Client: The target is a carboxypeptidase regulatory-like domain-containing protein from Bythopirellula: MVAAILTASCGGCGSSDRSVVTGHVIRADGSPLALARVIAVSSDGDKTAYASTDTDGSYEITLGSEARGIPPGTYSVYLIEDRGVEEGKMKRTIAKKYTDPNTSGLSIDVVAGESKVFDITTDPP

The starting minibinder is: SNEPLSEAETDRRIIAHFKMLFGVSEAEARALAPEFKVWALKKYGIKKKDYTDDNFPFIISLIFEFYEKKQRAAAAQ

In silico complex, binder last:
Amino acid sequence: MVAAILTASCGGCGSSDRSVVTGHVIRADGSPLALARVIAVSSDGDKTAYASTDTDGSYEITLGSEARGIPPGTYSVYLIEDRGVEEGKMKRTIAKKYTDPNTSGLSIDVVAGESKVFDITTDPP
Amino acid sequence: SNEPLSEAETDRRIIAHFKMLFGVSEAEARALAPEFKVWALKKYGIKKKDYTDDNFPFIISLIFEFYEKKQRAAAAQ
Repeated sequence: MVAAILTASCGGCGSSDRSVVTGHVIRADGSPLALARVIAVSSDGDKTAYASTDTDGSYEITLGSEARGIPPGTYSVYLIEDRGVEEGKMKRTIAKKYTDPNTSGLSIDVVAGESKVFDITTDPP
Repeated sequence: SNEPLSEAETDRRIIAHFKMLFGVSEAEARALAPEFKVWALKKYGIKKKDYTDDNFPFIISLIFEFYEKKQRAAAAQ
């Protein structure tokens, strides 16, 4: 008798612990912060996920080039503009505080199985 | 501040960002940092005086550009 009572119930365990995080980054004047980096650092410092914003300021954060979503946890978020050096100038269009996860004032709590929309409105420099 | 960072502090920040952003090893980050600085000087004229606390967010955007270009070149081979 082949009595393979396979408890394959564990085959589905833990398969959906990632959560999709999306949103828009908009300046105070309503203009989108396009082509910028949205960077999320886990509170224990061991995971960094990031996205680039599209021309309308929209983004979806990923951890590397892996599957969609990021693991549960608390993340500090910061923003890096992609500003060129065309006149040899490095000029911010958002407040400096957003450029450091320790000063940005931005955080996301990612909960397993819950998609999150995180919209950011930036202060001027 | 607009005061230039020491070379040691500049290197420390560059190395830390390669490790944090891209998950590369300490050894790989230490090898990438001098390559990055040469590339940034050649492509954008970034000199030692430009590595300041105020400019560092812009330096991070260049670190992204450098690494992504390097990864695309590796994938094309």

Consultant: The structures and binding effects, however plausible, are all computed rather than measured.

Client: The first variant combines Y44F and F64K. Binder Tyr44 rests against target Val85, and binder Phe64 against target Arg37, Ile39 and Tyr50. Is it predicted to bind better than the start?

Consultant: No, far more poorly, so the start remains the current lead. The variant cannot be placed reliably on the target. Lysine may be unwelcome beside the positive Arg37, but either replacement could be responsible.

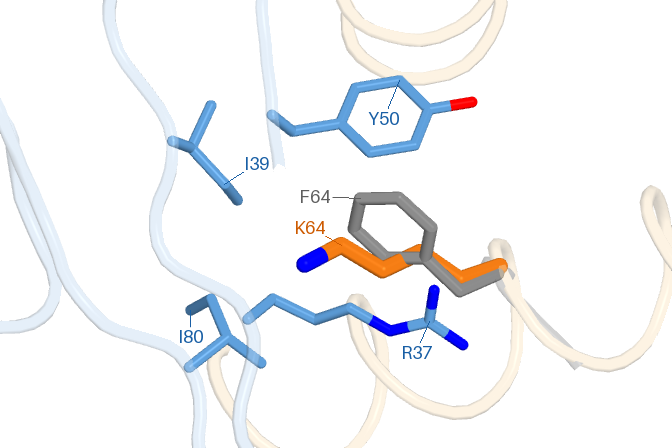
F64K overlaid on the earlier pose, with the old side chain gray, the new one orange, and target Arg37, Ile39, Tyr50 and Ile80 blue. The close-ups each come from a single predicted structure, whose polar contacts are dashed; only those that persist from model to model count as bonds in the text.

Client: Binder Phe22, in the first helix, lies against target Tyr50. Does F22Y push predicted affinity up or down?

Consultant: Down, sharply. Tyrosine only grazes Tyr50, and binder Leu21 loses target Ile39. The added hydroxyl may be hard to accommodate there.

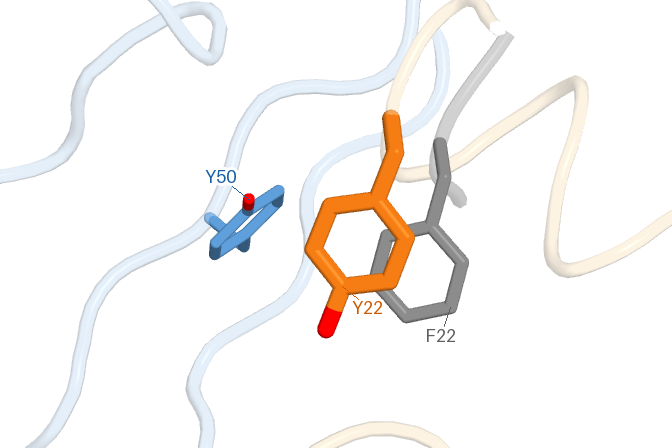
F22Y beside target Tyr50.

Client: Binder Glu68, in the third helix, forms a salt bridge with target Arg37. Is modelled binding lower or higher after E68Y?

Consultant: Much lower, with no dependable binding position. Tyrosine is neutral, so losing the charge pair is a likely cause.

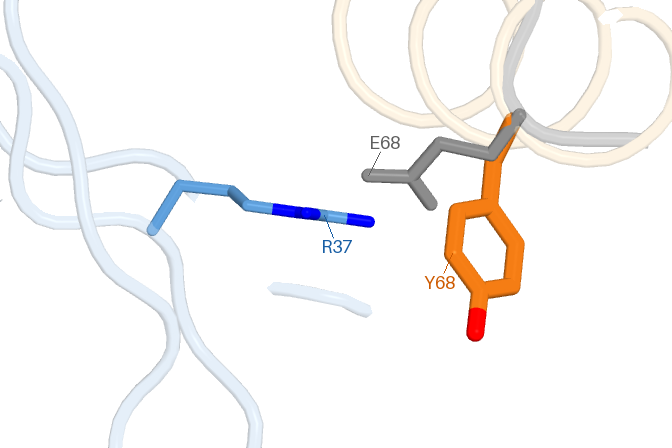
E68Y overlaid on the earlier pose, near target Arg37.

Client: Does E68S, replacing that same partner of Arg37, give a better predicted binder?

Consultant: No, a far poorer one, again of uncertain placement. Both a large and a small neutral residue fall short, which points to the missing negative charge more than to size.

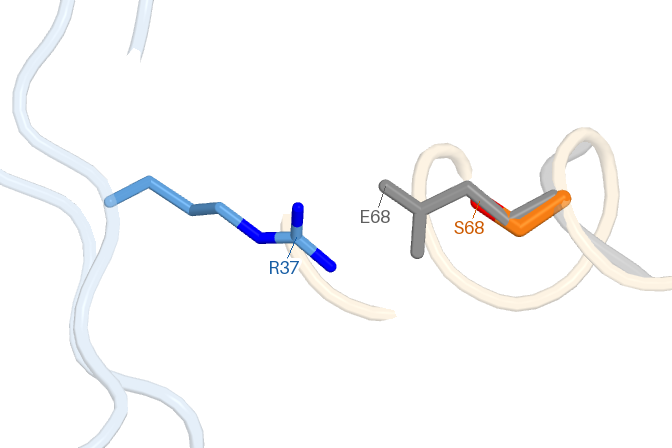
E68S overlaid on the earlier pose, near target Arg37.

Client: Binder Phe58 lies against target loop residues Arg83, Gly84, Val85 and Met90. Which way does expected affinity move with F58L, plus F64S at the Arg37 patch?

Consultant: Far down, and no convincing complex emerges. Removing both rings probably strips much of the third helix's packing, though their shares cannot be separated.

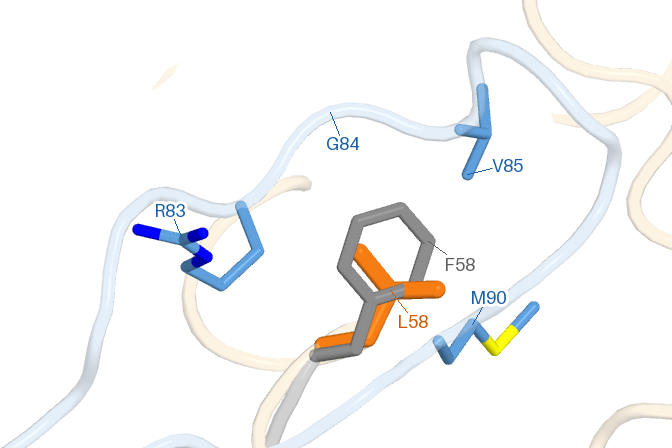
F58L overlaid on the earlier pose, with target Arg83, Gly84, Val85 and Met90.

Client: F22R and F64A replace both binder rings that meet target Tyr50. Is computed binding lower or higher?

Consultant: Much lower, with the binder's position unresolved. A charged arginine and a tiny alanine presumably make a poor nonpolar cover for Tyr50.

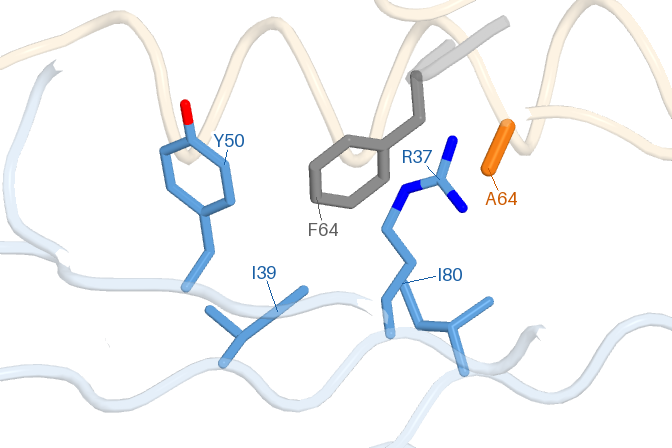
F64A with target Arg37, Ile39, Tyr50 and Ile80.

Client: Binder loop residue Ile46 brushes target Met90. Is I46D, with F64W at the Arg37 patch, predicted to beat the current lead?

Consultant: No, it falls far behind and has no trustworthy placement. Tryptophan may be too bulky, or aspartate may unsettle the binder's loop.

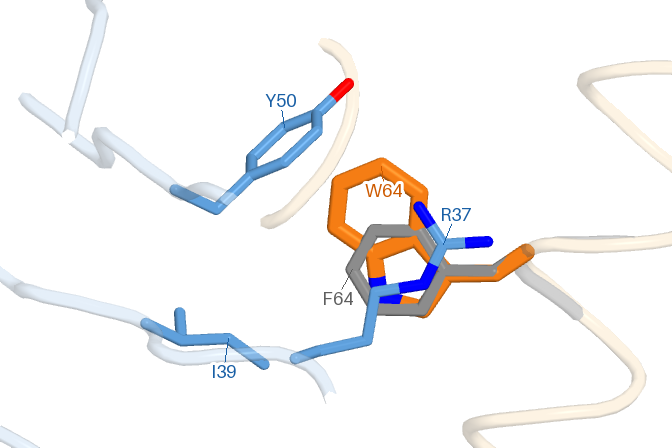
F64W overlaid on the earlier pose, with target Arg37, Ile39 and Tyr50.

Client: Binder Asp50, also in a loop, just reaches target Met90. Does D50E move predicted affinity up or down?

Consultant: Down, plainly though not drastically. Glutamate skims target Lys89, and binder Asn55 loses its contact with Met90. Since charge is unchanged, the extra length may disturb the local fit.

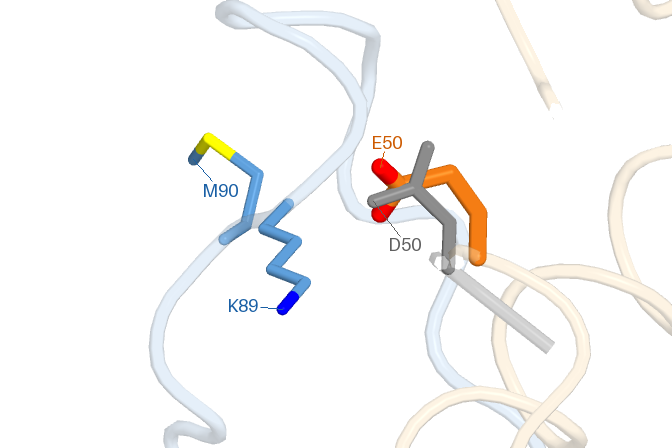
D50E near target Lys89 and Met90.

Client: Binder Tyr44 meets target Val85, while binder Ser61 grazes target Ile80, Glu81 and Asp82. Is modelled binding lower or higher after Y44W and S61L?

Consultant: Much lower. Leucine settles against Asp82, but tryptophan holds no lasting contact with the target. Losing the Val85 contact may hurt, as may crowding from leucine.

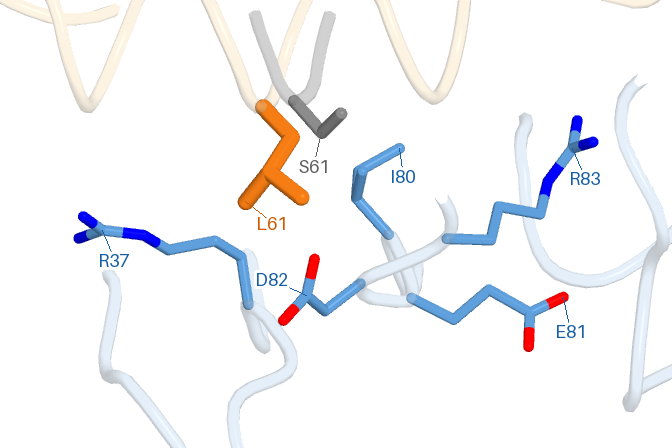
S61L with target Arg37 and Ile80 through Arg83.

Client: F64L alone replaces the binder ring lying on target Arg37, Ile39 and Tyr50. Is that a better predicted binder?

Consultant: No, a far poorer one, with no reliable docking position. This isolates position 64 and suggests that hydrophobicity is not enough: the patch seems to need phenylalanine's broad, flat face.

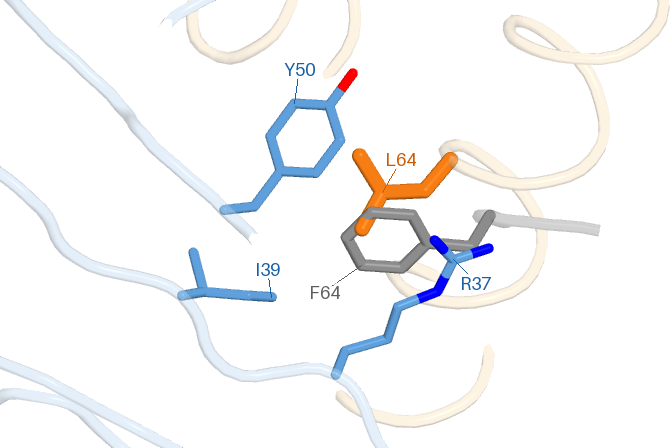
F64L with target Arg37, Ile39 and Tyr50.

Client: Binder Asp50 skims target Met90, and binder Phe58 covers target Arg83, Gly84, Val85 and Met90. Do D50S and F58Y send expected affinity up or down?

Consultant: Steeply down. Serine makes no consistent contact, and tyrosine keeps only Arg83 and Gly84. Its hydroxyl may draw the ring away from the nonpolar Val85 and Met90, although D50S could contribute.

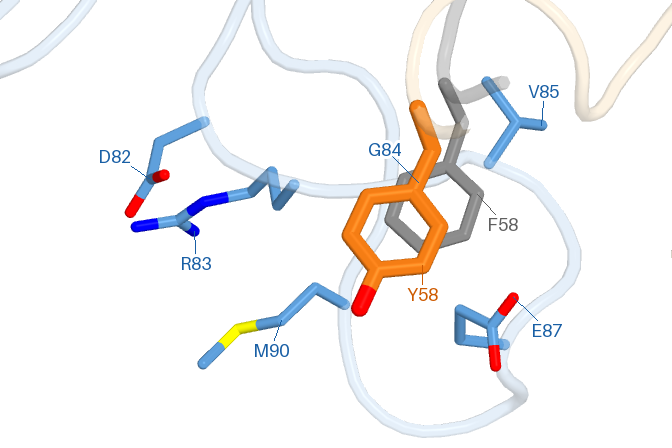
F58Y with target residues including Arg83, Gly84, Val85 and Met90.

Client: Binder Met20 makes a backbone hydrogen bond to target Thr48, and binder Asp53 a salt bridge with target Lys96. Is computed binding lower or higher after M20F and D53P?

Consultant: Far lower, and the arrangement is uncertain. Proline removes the charge and restricts the backbone, while phenylalanine may fit badly near Thr48. Either could explain it.

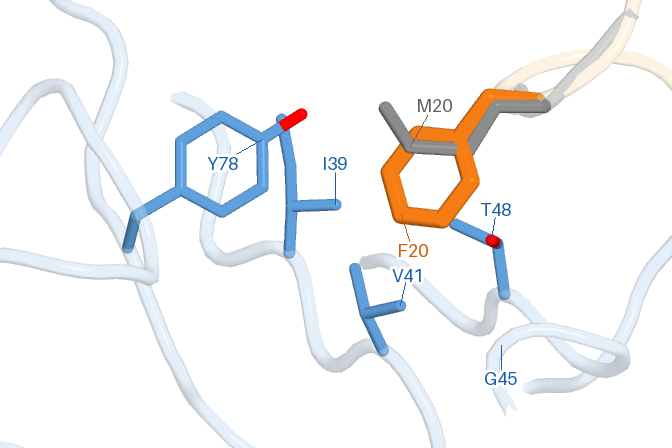
M20F overlaid on the earlier pose, near target Ile39, Val41, Thr48 and Tyr78.

Client: F58V and F64L replace the binder rings at the target's Arg83 loop and Arg37 patch. Is this variant predicted to bind better?

Consultant: No, much worse, without a credible placement. F64L is already very costly alone, so this says little about valine.

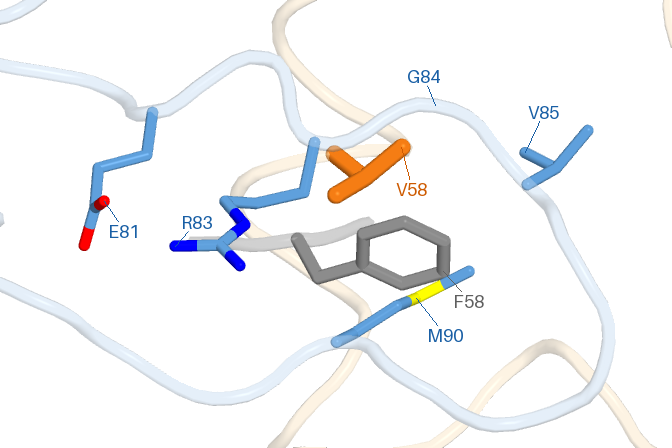
F58V with target Glu81, Arg83, Gly84, Val85 and Met90.

Client: Does F22I, at the binder's contact with target Tyr50, push modelled affinity up or down?

Consultant: Down, by a lot. Isoleucine loses Tyr50 and the binder shifts. Its Ile46 and Asp50 now meet target Val85, and its Asp54 pairs with target Lys89, but its Met20, Leu21 and Tyr44 lose their partners. Taken with F22Y, this suggests that a plain aromatic ring helps seat the first helix.

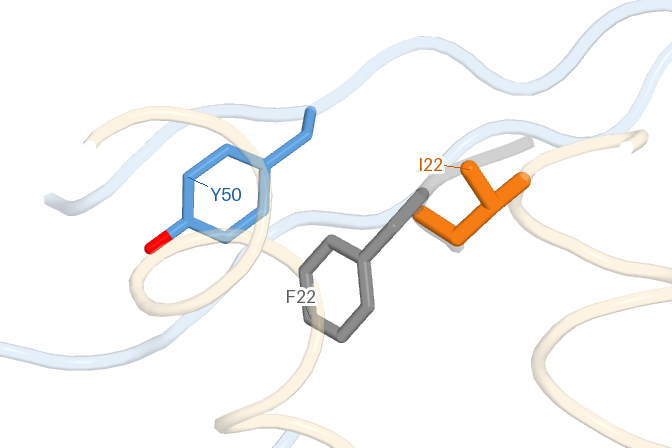
F22I beside target Tyr50.

Client: Binder Ile60, in the third helix, rests on target Ile80. Is predicted binding lower or higher after I60E?

Consultant: Higher, so this variant becomes the current lead. Glutamate keeps the Ile80 contact, lies against target Tyr78 and hydrogen-bonds to it. Its carbon stem apparently preserves packing while its tip adds a polar partner. Binder Leu21 loses target Ile39, so that contact seems dispensable.

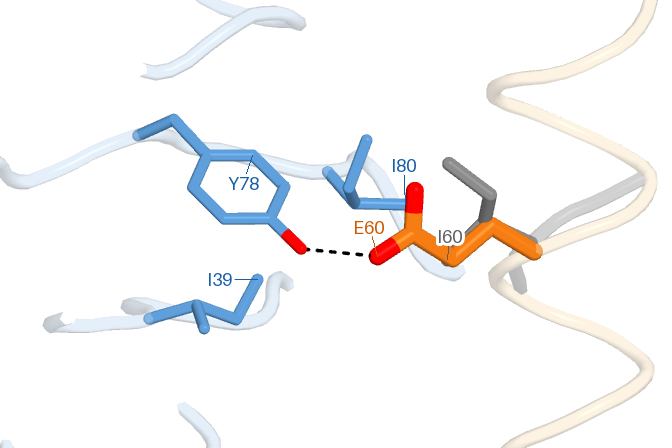
I60E with target Ile39, Tyr78 and Ile80.

Client: In this lead, binder Phe58 leans on target Met90, and binder Ile46 has no persistent contact. Does adding I46V and F58Q make a better predicted binder?

Consultant: No, a far poorer one. Valine meets target Val85, while glutamine hydrogen-bonds to the target's Glu81 backbone and lies along Arg83, Gly84 and Val85. The binder shifts: its Asn55 gains hydrogen bonds to target Val85 and Lys89, and its Asp54 loses a backbone hydrogen bond to target Arg92. The shift may be costly, but the contacts do not clearly explain the drop.

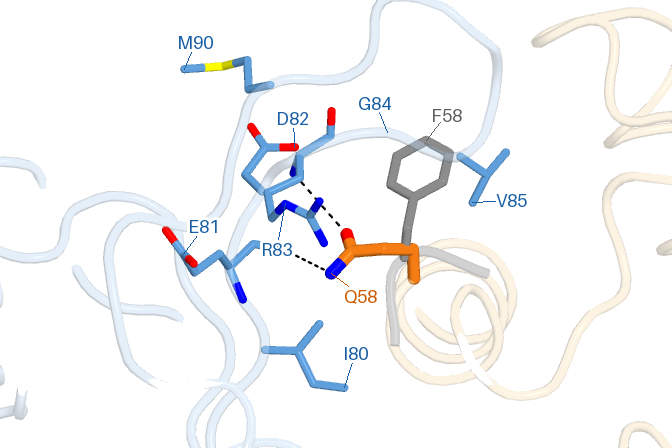
F58Q with target Ile80 through Val85 and Met90.

Client: Binder Ser61 sits against target Asp82 in the current lead. Does S61L alone move expected affinity up or down?

Consultant: Far down, even though leucine reaches target Arg37 and Ile80 as well as Asp82. Crowding or covering charged groups might be the cost, but the contacts leave that open.

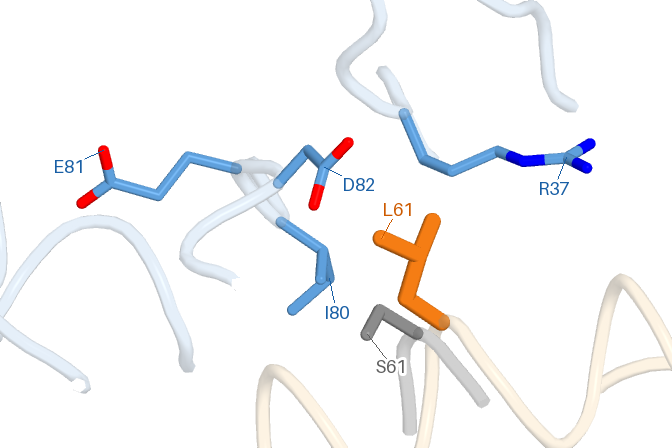
S61L with target Arg37, Ile80, Glu81 and Asp82.

Client: F58Q and S61L together replace the binder residues touching target Met90 and Asp82. Is computed binding lower or higher?

Consultant: Higher, and both join I60E in the current lead. Glutamine hydrogen-bonds to the backbone of target Glu81 and Arg83 and rests against Arg83. Leucine again meets Arg37, Ile80 and Asp82. Binder Pro57 gains target Ile80, while binder Asp54 loses its bond to target Arg92.

Leucine alone fares badly, as does glutamine alongside I46V, so the two appear to depend on each other. Perhaps trading the rigid ring for a flexible glutamine lets the helix accommodate leucine.

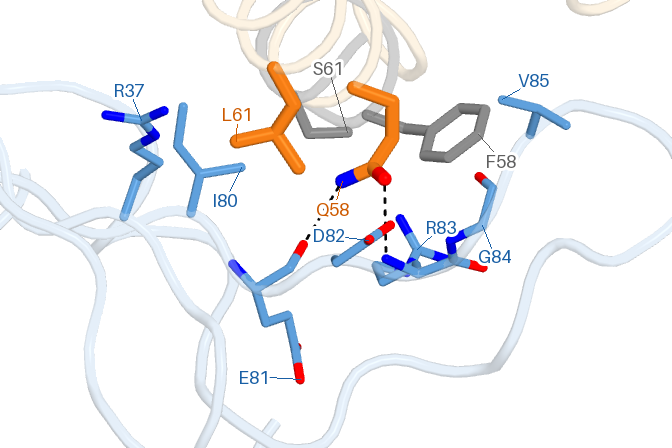
F58Q and S61L with target Arg37 and Ile80 through Val85.

Client: Binder Met20 bonds through its backbone to target Thr48, and binder Gln58 holds the backbone of target Glu81 and Arg83. Is the variant with M20R and Q58G predicted to bind better?

Consultant: No, much worse. Arginine keeps the Thr48 bond and adds one to target Tyr78, but glycine merely brushes target Val85, and binder Leu61 loses target Asp82. Losing glutamine's bonds and putting glycine in a helix are plausible causes, though arginine may share the blame.

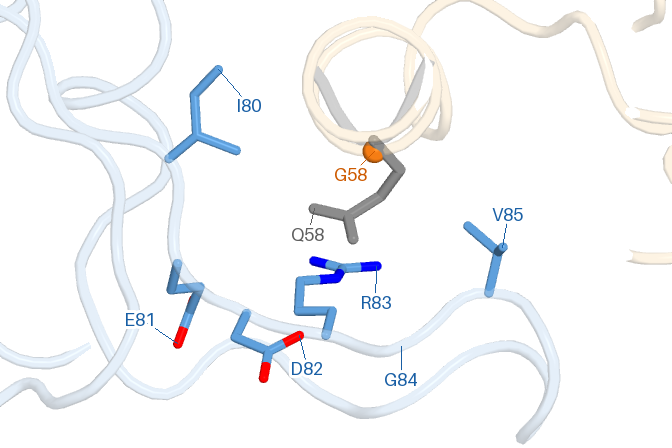
Q58G with target Ile80 through Val85.

Client: Which design comes out best overall?

Consultant: The one carrying F58Q, I60E and S61L, predicted to bind far better than the start, with a confidently modelled interface: SNEPLSEAETDRRIIAHFKMLFGVSEAEARALAPEFKVWALKKYGIKKKDYTDDNFPQIELLIFEFYEKKQRAAAAQ

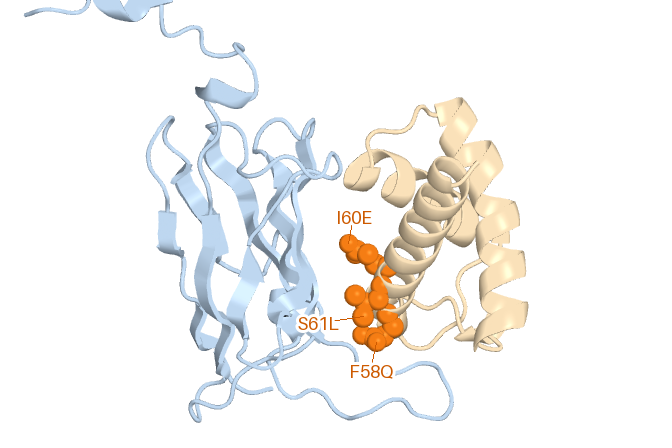
The whole final complex, with the target pale blue, the binder pale orange and the side chains changed from the start as orange spheres.

Client: What does this target want from a binder?

Consultant: The predictions favor an interface carried mainly by the binder's third helix. It offers phenylalanine at 64 to target Arg37, Ile39 and Tyr50, a negative charge at 68 to Arg37, and glutamate at 60 to Tyr78 and Ile80. Glutamine at 58, bonding to the target's loop backbone, and leucine at 61, against Arg37, Ile80 and Asp82, are favored as a pair. In the first helix, phenylalanine at 22 suits target Tyr50.

Around that core in the final model, binder Met20 bonds to target Thr48, binder Asp54 pairs with target Lys96, and binder Asn55 bonds to target Lys89. Binder Pro57 rests on target Ile80 and Thr99, and binder Ile46 on target Val85. No variant isolates the worth of these contacts.

The predictions argue against replacing the phenylalanines at 22 and 64, even with similar residues, neutralizing 68, or separating the pair at 58 and 61. Lengthening binder Asp50 is also disfavored, although its closeness to the like-charged target Glu86 may not be ideal. Above all, they favor judging neighboring replacements together, since extra contacts alone do not ensure better predicted binding.